# Designing a nanobody against a bacterial acyl-CoA thioesterase

The target is an acyl-CoA thioesterase from Gemmatimonadota, or possibly one domain of it. Enzymes of this kind cleave the thioester bond between coenzyme A and an acyl group.

Target sequence: MMPHQVNNLGHVFGGVLLSMVDRAAAVAAMRHSGRPSVTVSIDRVDFKEPIQAGELVTCTAQVNFVGRTSMEVGVRVEAENLLSGVKRHTNNCLLTFVAIDNEHRPCPVPRLDTSDADDERRFHEGQRRREVREQLDRELEEAR

Starting nanobody (VHH) sequence: EVQLVESGGGLVQAGGSLRLSCVASGIKSNIKDFAWYRQPPGNERDWVATITRRYKNDADSVKGRFTVSRDNAKNTLYLQMNSLEPEDTATYYCWDIGNLIWGQGTLVTVSS

Folding the sequences together gives this model.
């Protein structure tokens, strides 16, 4: 599994960061699926630490988990002060992409290679996140 | 800044062949993952084929007839199109996946 990086230098607003995150994730998803892929959801984006002017922002994206047509992509965001060389992890983001055909219908994606222990862990965590979301959706529908 | 220039389009009779080229130039990208798309007249862009560092994939409608390839030393992407049909008439675009950049396109017209 190869991550993809997107960088920006200068002042970064939340909307700009979200665009960087989506672009990095889209590349990772499209490299995995080998075909057009679209963002379906962004699960959580926490701006816990503000990014300051003059910092280099790096977004590193990796496909964590795949379903039949879907891909969960994790994005790690880091900021580096270029004068001091201090690097810090500012947040993680989770996005879901779906591979599509030319009629914009969902289509199958390749399986992930999970022979590495870290890849296995990410896969199981992603699978669990999907199961929990589906359970919550069922509970909310039932409470109606 | 990366720029993509497609060439090799033209008019061809059904059953014929064409080879399209896409040359990437400008500030060098470390990684070259590319795709071909086409836009038939009056329609949306359709995916044709993808080549990455690890594999190739192509659309069902062109499988067995089109072959995507790449010359990394020349930063050039190719699309060999055989057994062309009138339905293949379209403007063909290359797309740099890593940089999310399109070329300007090259027109292919297949006459019956």
């Amino acid at each position: 599994m190869m991550p993809h990086q997107v960088n920006n230098l200068g002042h970064v607003f939340g909307g700009v960061l979200l665009s960087m995150v989506d672009r990095a994730a889209a590349v990772a998803a499209m490299r995995h699926s080998g075909r057009p892929s679209v963002t379906v959801s962004i699960d959580r984006v926490d701006f816990k630490e503000p990014i300051q002017a003059g910092e280099l922002v790096t977004c590193t994206a990796q496909v964590n988990f795949v379903g039949r047509t879907s891909m969960e992509v994790g994005v790690r965001v880091e900021a580096e002060n270029l004068l001091s060389g201090v690097k810090r992890h500012t947040n993680n983001c989770l996005l879901t992409f779906v591979a599509i055909d030319n009629e914009h219908r969902p289509c199958p994606v390749p399986r992930l290679d999970t022979s590495d222990a870290d890849d296995e862990r990410r896969f199981h965590e992603g699978q669990r996140r999907r199961e929990v979301r589906e359970q919550l959706d069922r509970e909310l529908e039932e409470a109606r | 800044e990366v720029q993509l220039v497609e060439s090799g389009g033209g008019l061809v009779q059904a059953g014929g062949s064409l080879r399209l080229s896409c040359v990437a130039s400008g500030i060098k990208s470390n990684i070259k993952d590319f795709a071909w798309y086409r836009q038939p007249p009056g329609n949306e862009r359709d995916w044709v084929a993808t080549i990455t560092r690890r594999y190739k994939n192509d659309a069902d409608s062109v499988k067995g007839r089109f072959t995507v390839s790449r010359d990394n030393a020349k930063n050039t992407l190719y699309l060999q199109m055989n057994s062309l049909e009138p339905e293949d008439t379209a403007t063909y675009y290359c797309w740099d996946i890593g940089n999310l950049i399109w070329g300007q396109g090259t027109l292919v017209t297949v006459s019956s």

The site combines a helical face (target Arg23, Ala26, Val27, Met30, Arg31 and Ser33) with loop residues (target Gly34, Arg35, Pro36, Asn102 and Pro110). Every structure and binding effect described here is a computational prediction, with nothing measured.

Numbering runs sequentially along each chain, so it differs from standard antibody schemes. All changes are in the binder, and each design is compared with the parent sequence, meaning the best one up to that point.

At the start, the binder's CDR1 and CDR3 meet the helix, while CDR2 lies along its end. The framework also takes part: binder Tyr37 touches target Pro36, Asp46 touches target Asn102, and Trp47 rests against target Arg35 and Pro36 while making a backbone hydrogen bond to Asn102.

## CDR2 and the turn at target Gly34

T50Q, when placed in the parent sequence, shifts predicted binding sharply for the worse. Binder Thr50 in CDR2 sits against target Gly34 and hydrogen-bonds to its backbone. With glutamine, the complex has no reliable modelled arrangement. Glycine lets a partner come very close to the main chain, so a plausible reading is that short threonine fits where the longer glutamine overshoots.

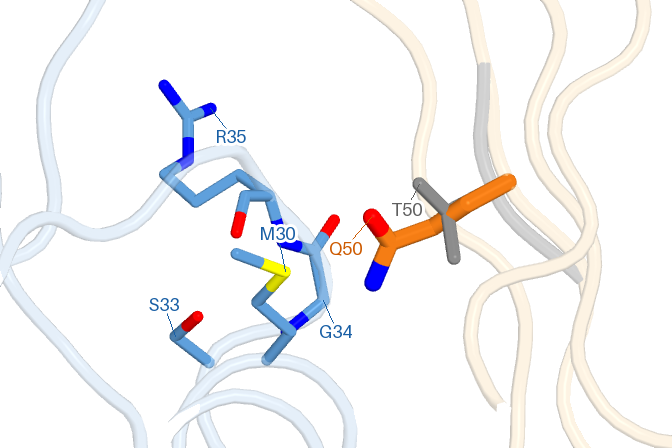
T50Q near target Met30, Ser33, Gly34 and Arg35, overlaid on the parent's pose, with the old side chain gray, the new one orange and target residues blue. Throughout, dashed lines are the polar contacts of just the one model drawn; the description keeps to bonds found in a majority of the models.

In silico, the Y55N/G98R variant's affinity falls far below the parent's. Binder Tyr55 in CDR2 lies against target Gly34 and hydrogen-bonds to the backbone of target Arg31, His32 and Gly34. Binder Gly98 in CDR3 only grazes target His4, Val27 and Arg31. The variant cannot be placed with confidence. Asparagine may lack the tyrosine's reach, and the new arginine may repel target Arg31, but the two effects cannot be separated.

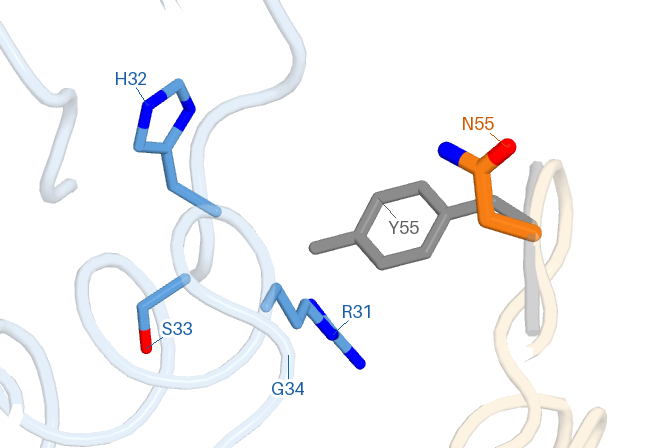
Y55N overlaid on the parent's pose, with target Arg31, His32, Ser33 and Gly34.

## The three CDRs along the helix

With D33L/N99W in place, the binder is predicted to underperform the parent by a wide margin. Binder Asp33 in CDR1 contacts target Arg31 and forms a salt bridge with it, while binder Asn99 in CDR3 just brushes target Arg23. No dependable complex emerges. Leucine cannot keep the charge pair, and tryptophan adds considerable bulk at the edge of the interface, so either could be responsible.

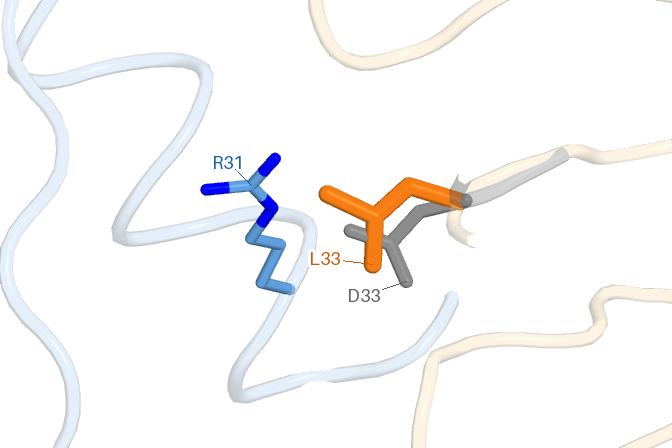
D33L overlaid on the parent's pose beside target Arg31.

Putting I31F/R53L/N57G into the parent shifts predicted binding unfavorably. Binder Ile31 in CDR1 has no lasting contact with the target. In CDR2, Arg53 sits close to the like-charged target Arg31, and Asn57 skims target Ser33, Gly34 and Arg35. Removing a repulsion sounds helpful, yet the variant's placement is uncertain. Any benefit might be outweighed by a looser CDR2 with glycine or a reshaped CDR1.

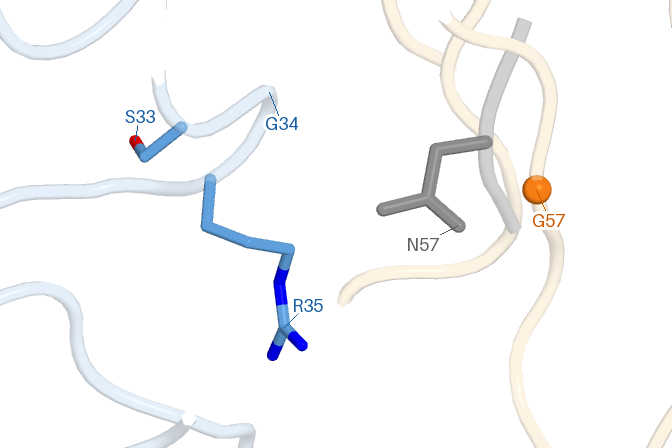
N57G with target Ser33, Gly34 and Arg35.

The computed affinity of the L100F variant is on par with the parent's. Binder Leu100 in CDR3 lies against target Arg23 and Val27, and phenylalanine keeps both contacts. Binder Ile97 also settles against target Met30, with no net gain. Valine and the aliphatic stem of arginine apparently offer a surface that accepts more than one hydrophobic shape. Leucine stays.

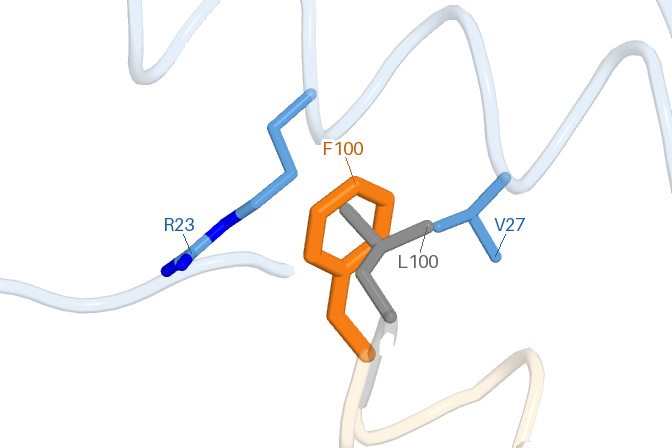
L100F with target Arg23 and Val27.

With Y55D alone, the binder does far worse than the parent in the predictions. The tyrosine's fit against target Gly34 and its hydrogen bonds to the end of the helix give way to an unresolved binding mode. Backbone carbonyls at a helix's C-terminal end generally favor hydrogen-bond donors, so a short, negative side chain that cannot donate is probably a poor substitute.

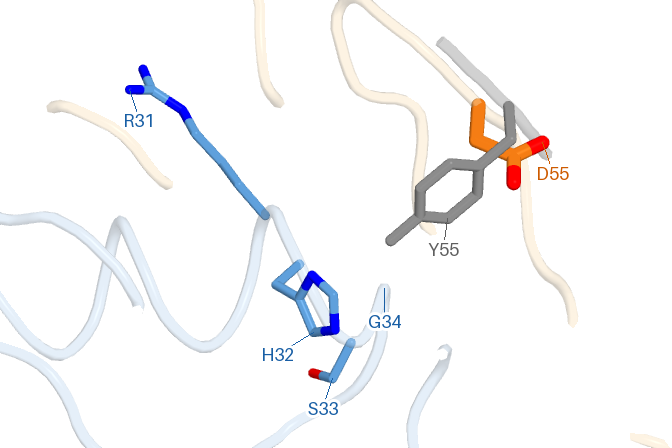
Y55D with target Arg31, His32, Ser33 and Gly34.

I31E/D33N moves predicted binding strongly in the unfavorable direction. Binder Ile31 has no stable contact to lose, but Asp33 has its salt bridge to target Arg31, and the variant finds no convincing position on the target. Asparagine keeps nearly the same shape without the charge. That suggests the charge pair matters in this parent and that a glutamate two residues away cannot stand in, although the glutamate could be harmful itself.

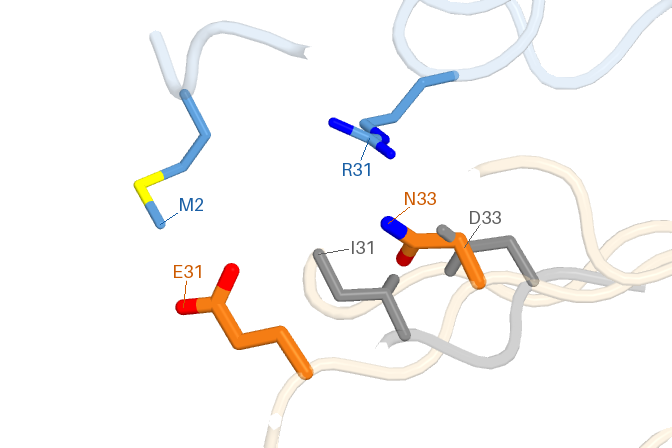
D33N and I31E with target Met2 and Arg31.

In silico, affinity drops steeply with D33Y/N99M/L100Y. The changes replace the binder's acidic partner for target Arg31, its light touch on target Arg23, and the leucine lying across Arg23 and Val27. The resulting model is too uncertain to read contacts from. This is another failure without the salt bridge, but the accompanying CDR3 changes prevent a verdict on any single residue.

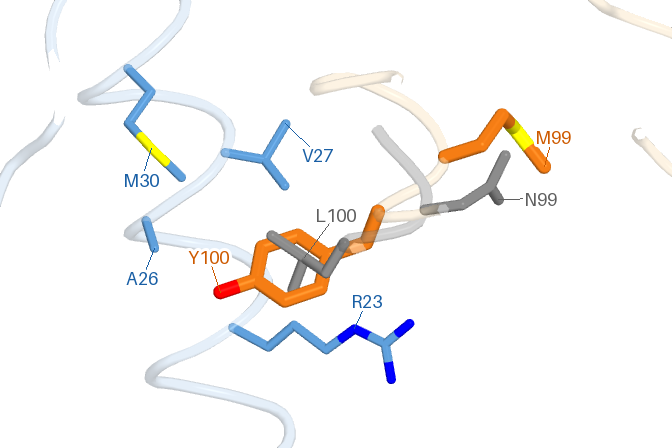
L100Y and N99M with target Arg23, Ala26, Val27 and Met30.

Carrying Y55K, the binder is expected to underperform the parent. Where tyrosine meets the backbone of target Arg31, His32 and Gly34, lysine holds no persistent contact. It is long and can donate hydrogen bonds, so those properties alone seem insufficient. Together with the asparagine and aspartate results, this suggests that the position benefits from a rigid ring with a well-placed hydroxyl.

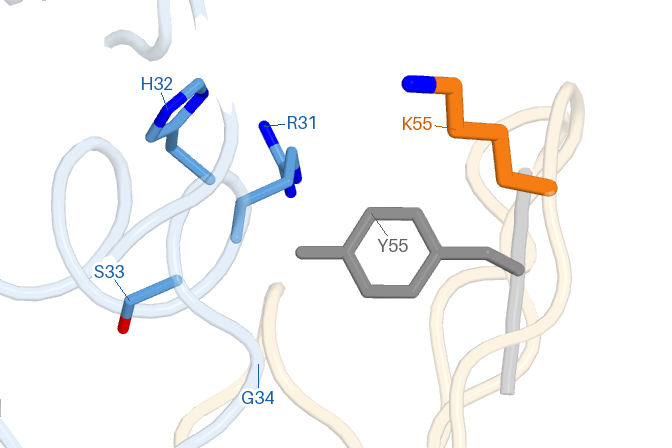
Y55K with target Arg31, His32, Ser33 and Gly34.

I31P/I97V, introduced into the parent, shifts predicted binding heavily for the worse. Binder Ile31 makes no regular contact, and Ile97 in CDR3 only skims target Val27, Met30 and Arg31. Such light contacts do not explain why the variant loses a well-defined binding mode. Proline may distort CDR1, or the smaller valine may support CDR3 less well.

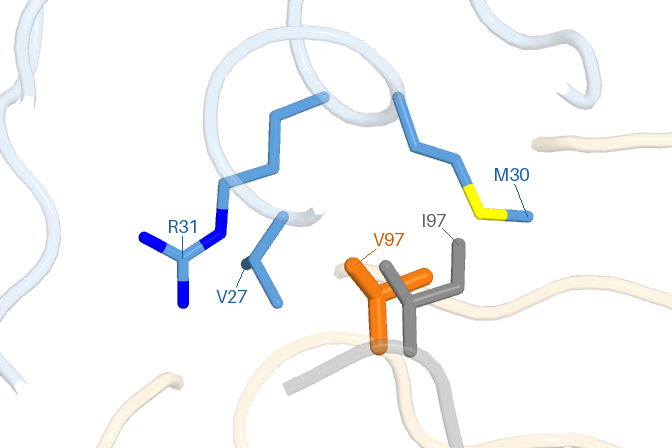
I97V with target Val27, Met30 and Arg31.

The N57T/G98D/L100M variant's computed affinity improves over the parent's. Binder Thr57 hydrogen-bonds to the backbone of target Gly34, which asparagine only brushed. Asp98 turns a glancing contact into a salt bridge with target Arg31, and Met100 keeps leucine's contacts with target Arg23 and Val27. Binder Tyr37 and Ile97 also close in on target Met30.

The new polar interactions are the likeliest explanation, and an acid at binder position 98 makes more electrostatic sense than the earlier arginine. Still, none of these changes is tested alone. All three carry forward into the new parent sequence.

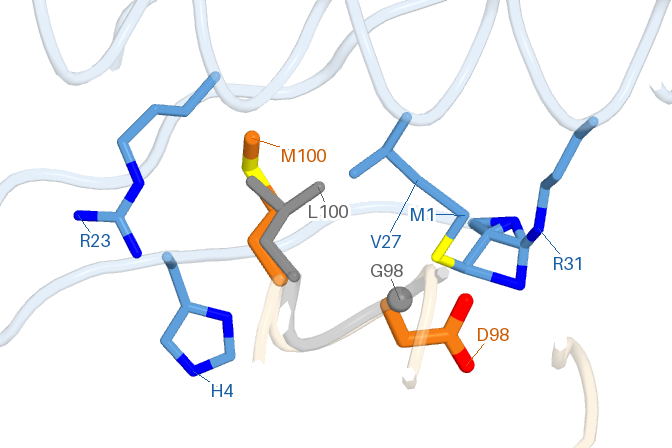
L100M and G98D with target Met1, His4, Arg23, Val27 and Arg31.

## Around target Arg31, His32 and Arg23

With T52R in place, the binder is predicted to fall well short of this parent. Binder Thr52 in CDR2 makes only faint contact with target Arg31, and the arginine variant yields no trustworthy complex. A long, positive side chain here may crowd the interface or bring unwelcome charge close to the target's arginine.

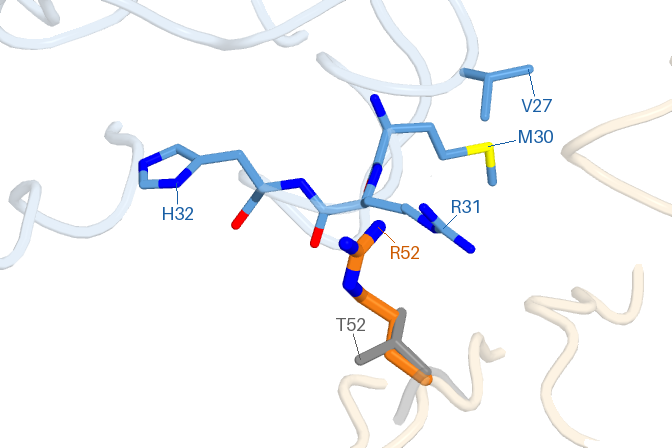
T52R overlaid on the parent's pose, with target Val27, Met30, Arg31 and His32.

D33Y, placed alone in the parent, shifts predicted binding favorably. Binder Tyr33 gives up the aspartate's salt bridge but stays against target Arg31, where an aromatic ring suits the long stem and flat guanidinium group.

The same change appeared in the much poorer D33Y/N99M/L100Y design. Those companion changes are absent here, and binder Asp98 now supplies a salt bridge to Arg31. A reasonable inference is that position 33 can trade charge for surface contact once another acid serves that arginine. Tyr33 joins the parent sequence.

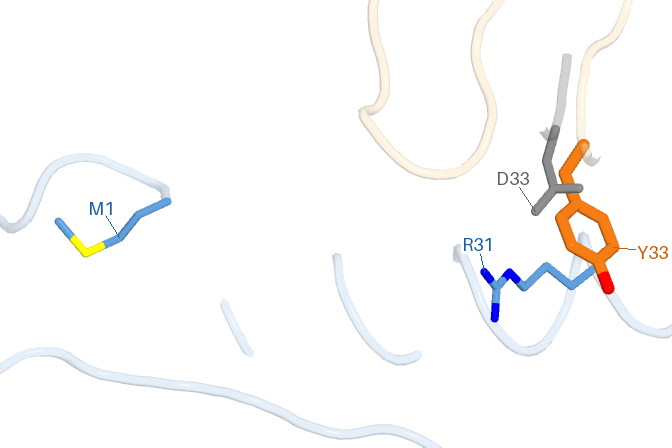
D33Y with target Met1 and Arg31.

For F34M/T52R/N99T, computed affinity is about level with the parent's. Binder position 34 in CDR1 stays out of regular contact with either side chain. Arg52 reaches target His32, lying against it and hydrogen-bonding to its backbone. Thr99 makes a backbone hydrogen bond to target Arg23, where Asn99 has no stable contact in this parent.

Meanwhile, binder Tyr55 loses its hydrogen bond to target His32 and its contact with Ser33, and binder Tyr37 leaves target Met30. Gains and losses appear to cancel, and the parent is kept.

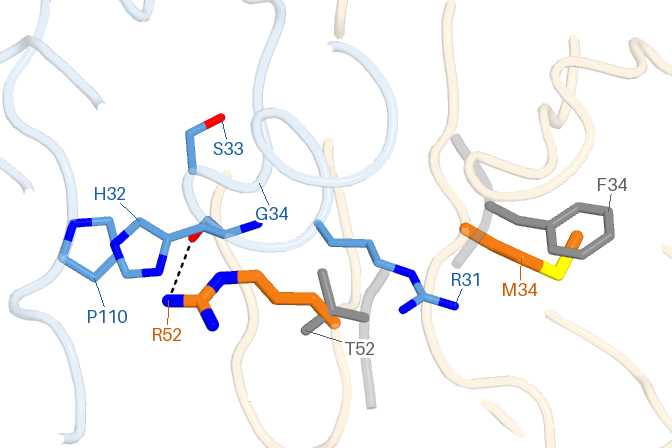
T52R and F34M with target Arg31, His32, Ser33, Gly34 and Pro110.

With only T52R added to the Tyr33 parent, the binder underperforms it badly in the predictions. Threonine's light contact with target Arg31 and Gly34 is again replaced by arginine's contact and hydrogen bond with target His32, and binder Tyr55 and Tyr37 suffer the same losses. Arg52 seems to compete with Tyr55 for the end of the helix, so its new bond comes at a neighbor's expense. The comparison also implies that F34M/N99T offsets the damage in the preceding design.

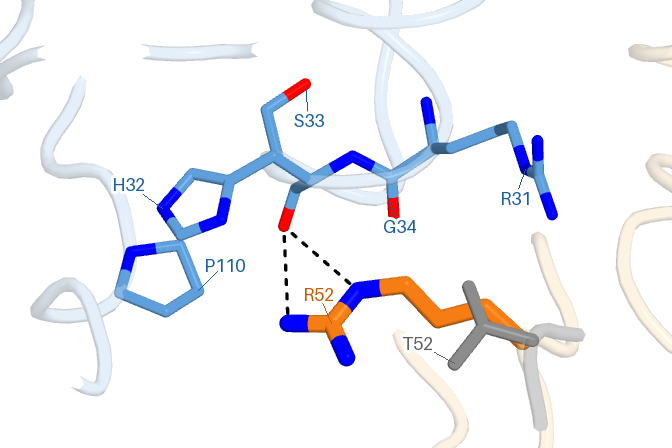
T52R with target Arg31, His32, Ser33, Gly34 and Pro110.

D98Y, when placed in the parent, causes a large unfavorable shift in predicted binding. Binder Asp98 sits against target Arg31 and forms a salt bridge with it, whereas the tyrosine variant has no credible docked arrangement. The swap that helps at position 33 presumably fails here because it removes the remaining acidic partner for Arg31, though the ring's bulk may contribute.

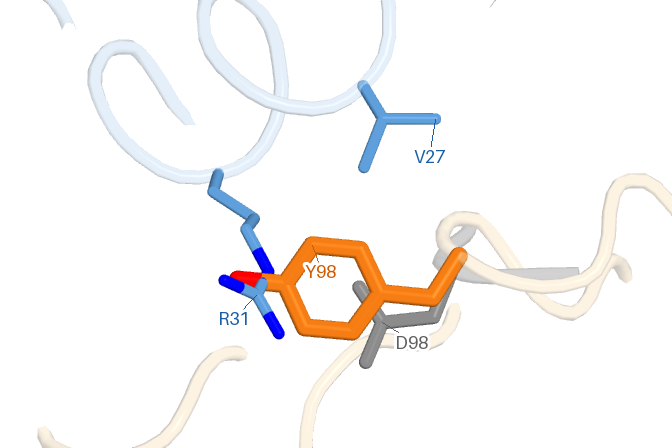
D98Y overlaid on the parent's pose, with target Val27 and Arg31.

In silico, the F34M/N99T variant's affinity rises above the parent's. Binder Thr99 again makes the backbone hydrogen bond to target Arg23 that asparagine lacks, while Met34, like phenylalanine, has no consistent target contact. Binder Tyr37 and Ile97 both lose contact with target Met30, so those interactions appear dispensable. The new bond is the visible gain, but Met34 could help indirectly by adjusting the binder's own structure. Both changes are kept.

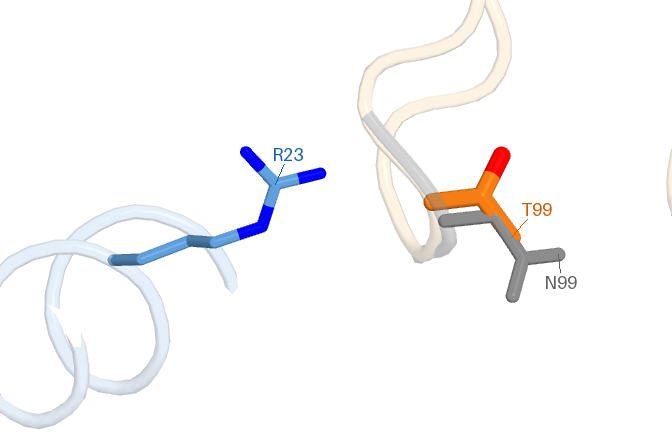
N99T with target Arg23.

## The interface as a whole

The best design carries D33Y/F34M/N57T/G98D/N99T/L100M. It is predicted to bind far better than the starting nanobody, with a confidently modelled interface.

Final sequence: EVQLVESGGGLVQAGGSLRLSCVASGIKSNIKYMAWYRQPPGNERDWVATITRRYKTDADSVKGRFTVSRDNAKNTLYLQMNSLEPEDTATYYCWDIDTMIWGQGTLVTVSS

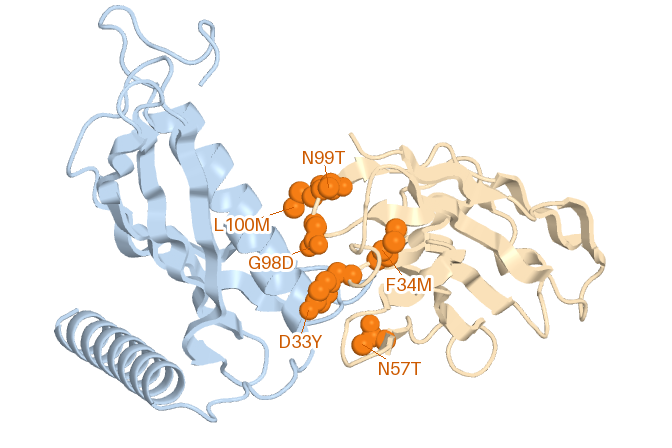
The final complex, with the target pale blue, the binder pale orange and side chains that differ from the start as orange spheres.

At target Arg31, the predictions favor an acid paired with an aromatic ring, supplied by binder Asp98 and Tyr33. Along the rest of the helix, they favor hydrophobic side chains, with binder Trp95 against target Met30 and Met100 against target Arg23. Leucine and phenylalanine perform alike at position 100, and Thr99 adds a backbone hydrogen bond to Arg23.

At target Gly34, short polar side chains are favored, with binder Thr50 and Thr57 both bonding to the backbone. Tyrosine remains the preferred residue at binder position 55, although its contact in the final model is with target Pro110. Binder Asp46 and Trp47 hold the loops at target Asn102, with Trp47 also covering Arg35 and Pro36, but neither they nor Trp95 are tested by substitution.

The predictions argue against leaving target Arg31 without an acidic partner, lengthening binder Thr50 to glutamine, putting arginine at position 52, or exchanging Tyr55 for a charged residue. Changes to binder Ile31 also deserve caution, since every design containing one fares worse, though always alongside other changes.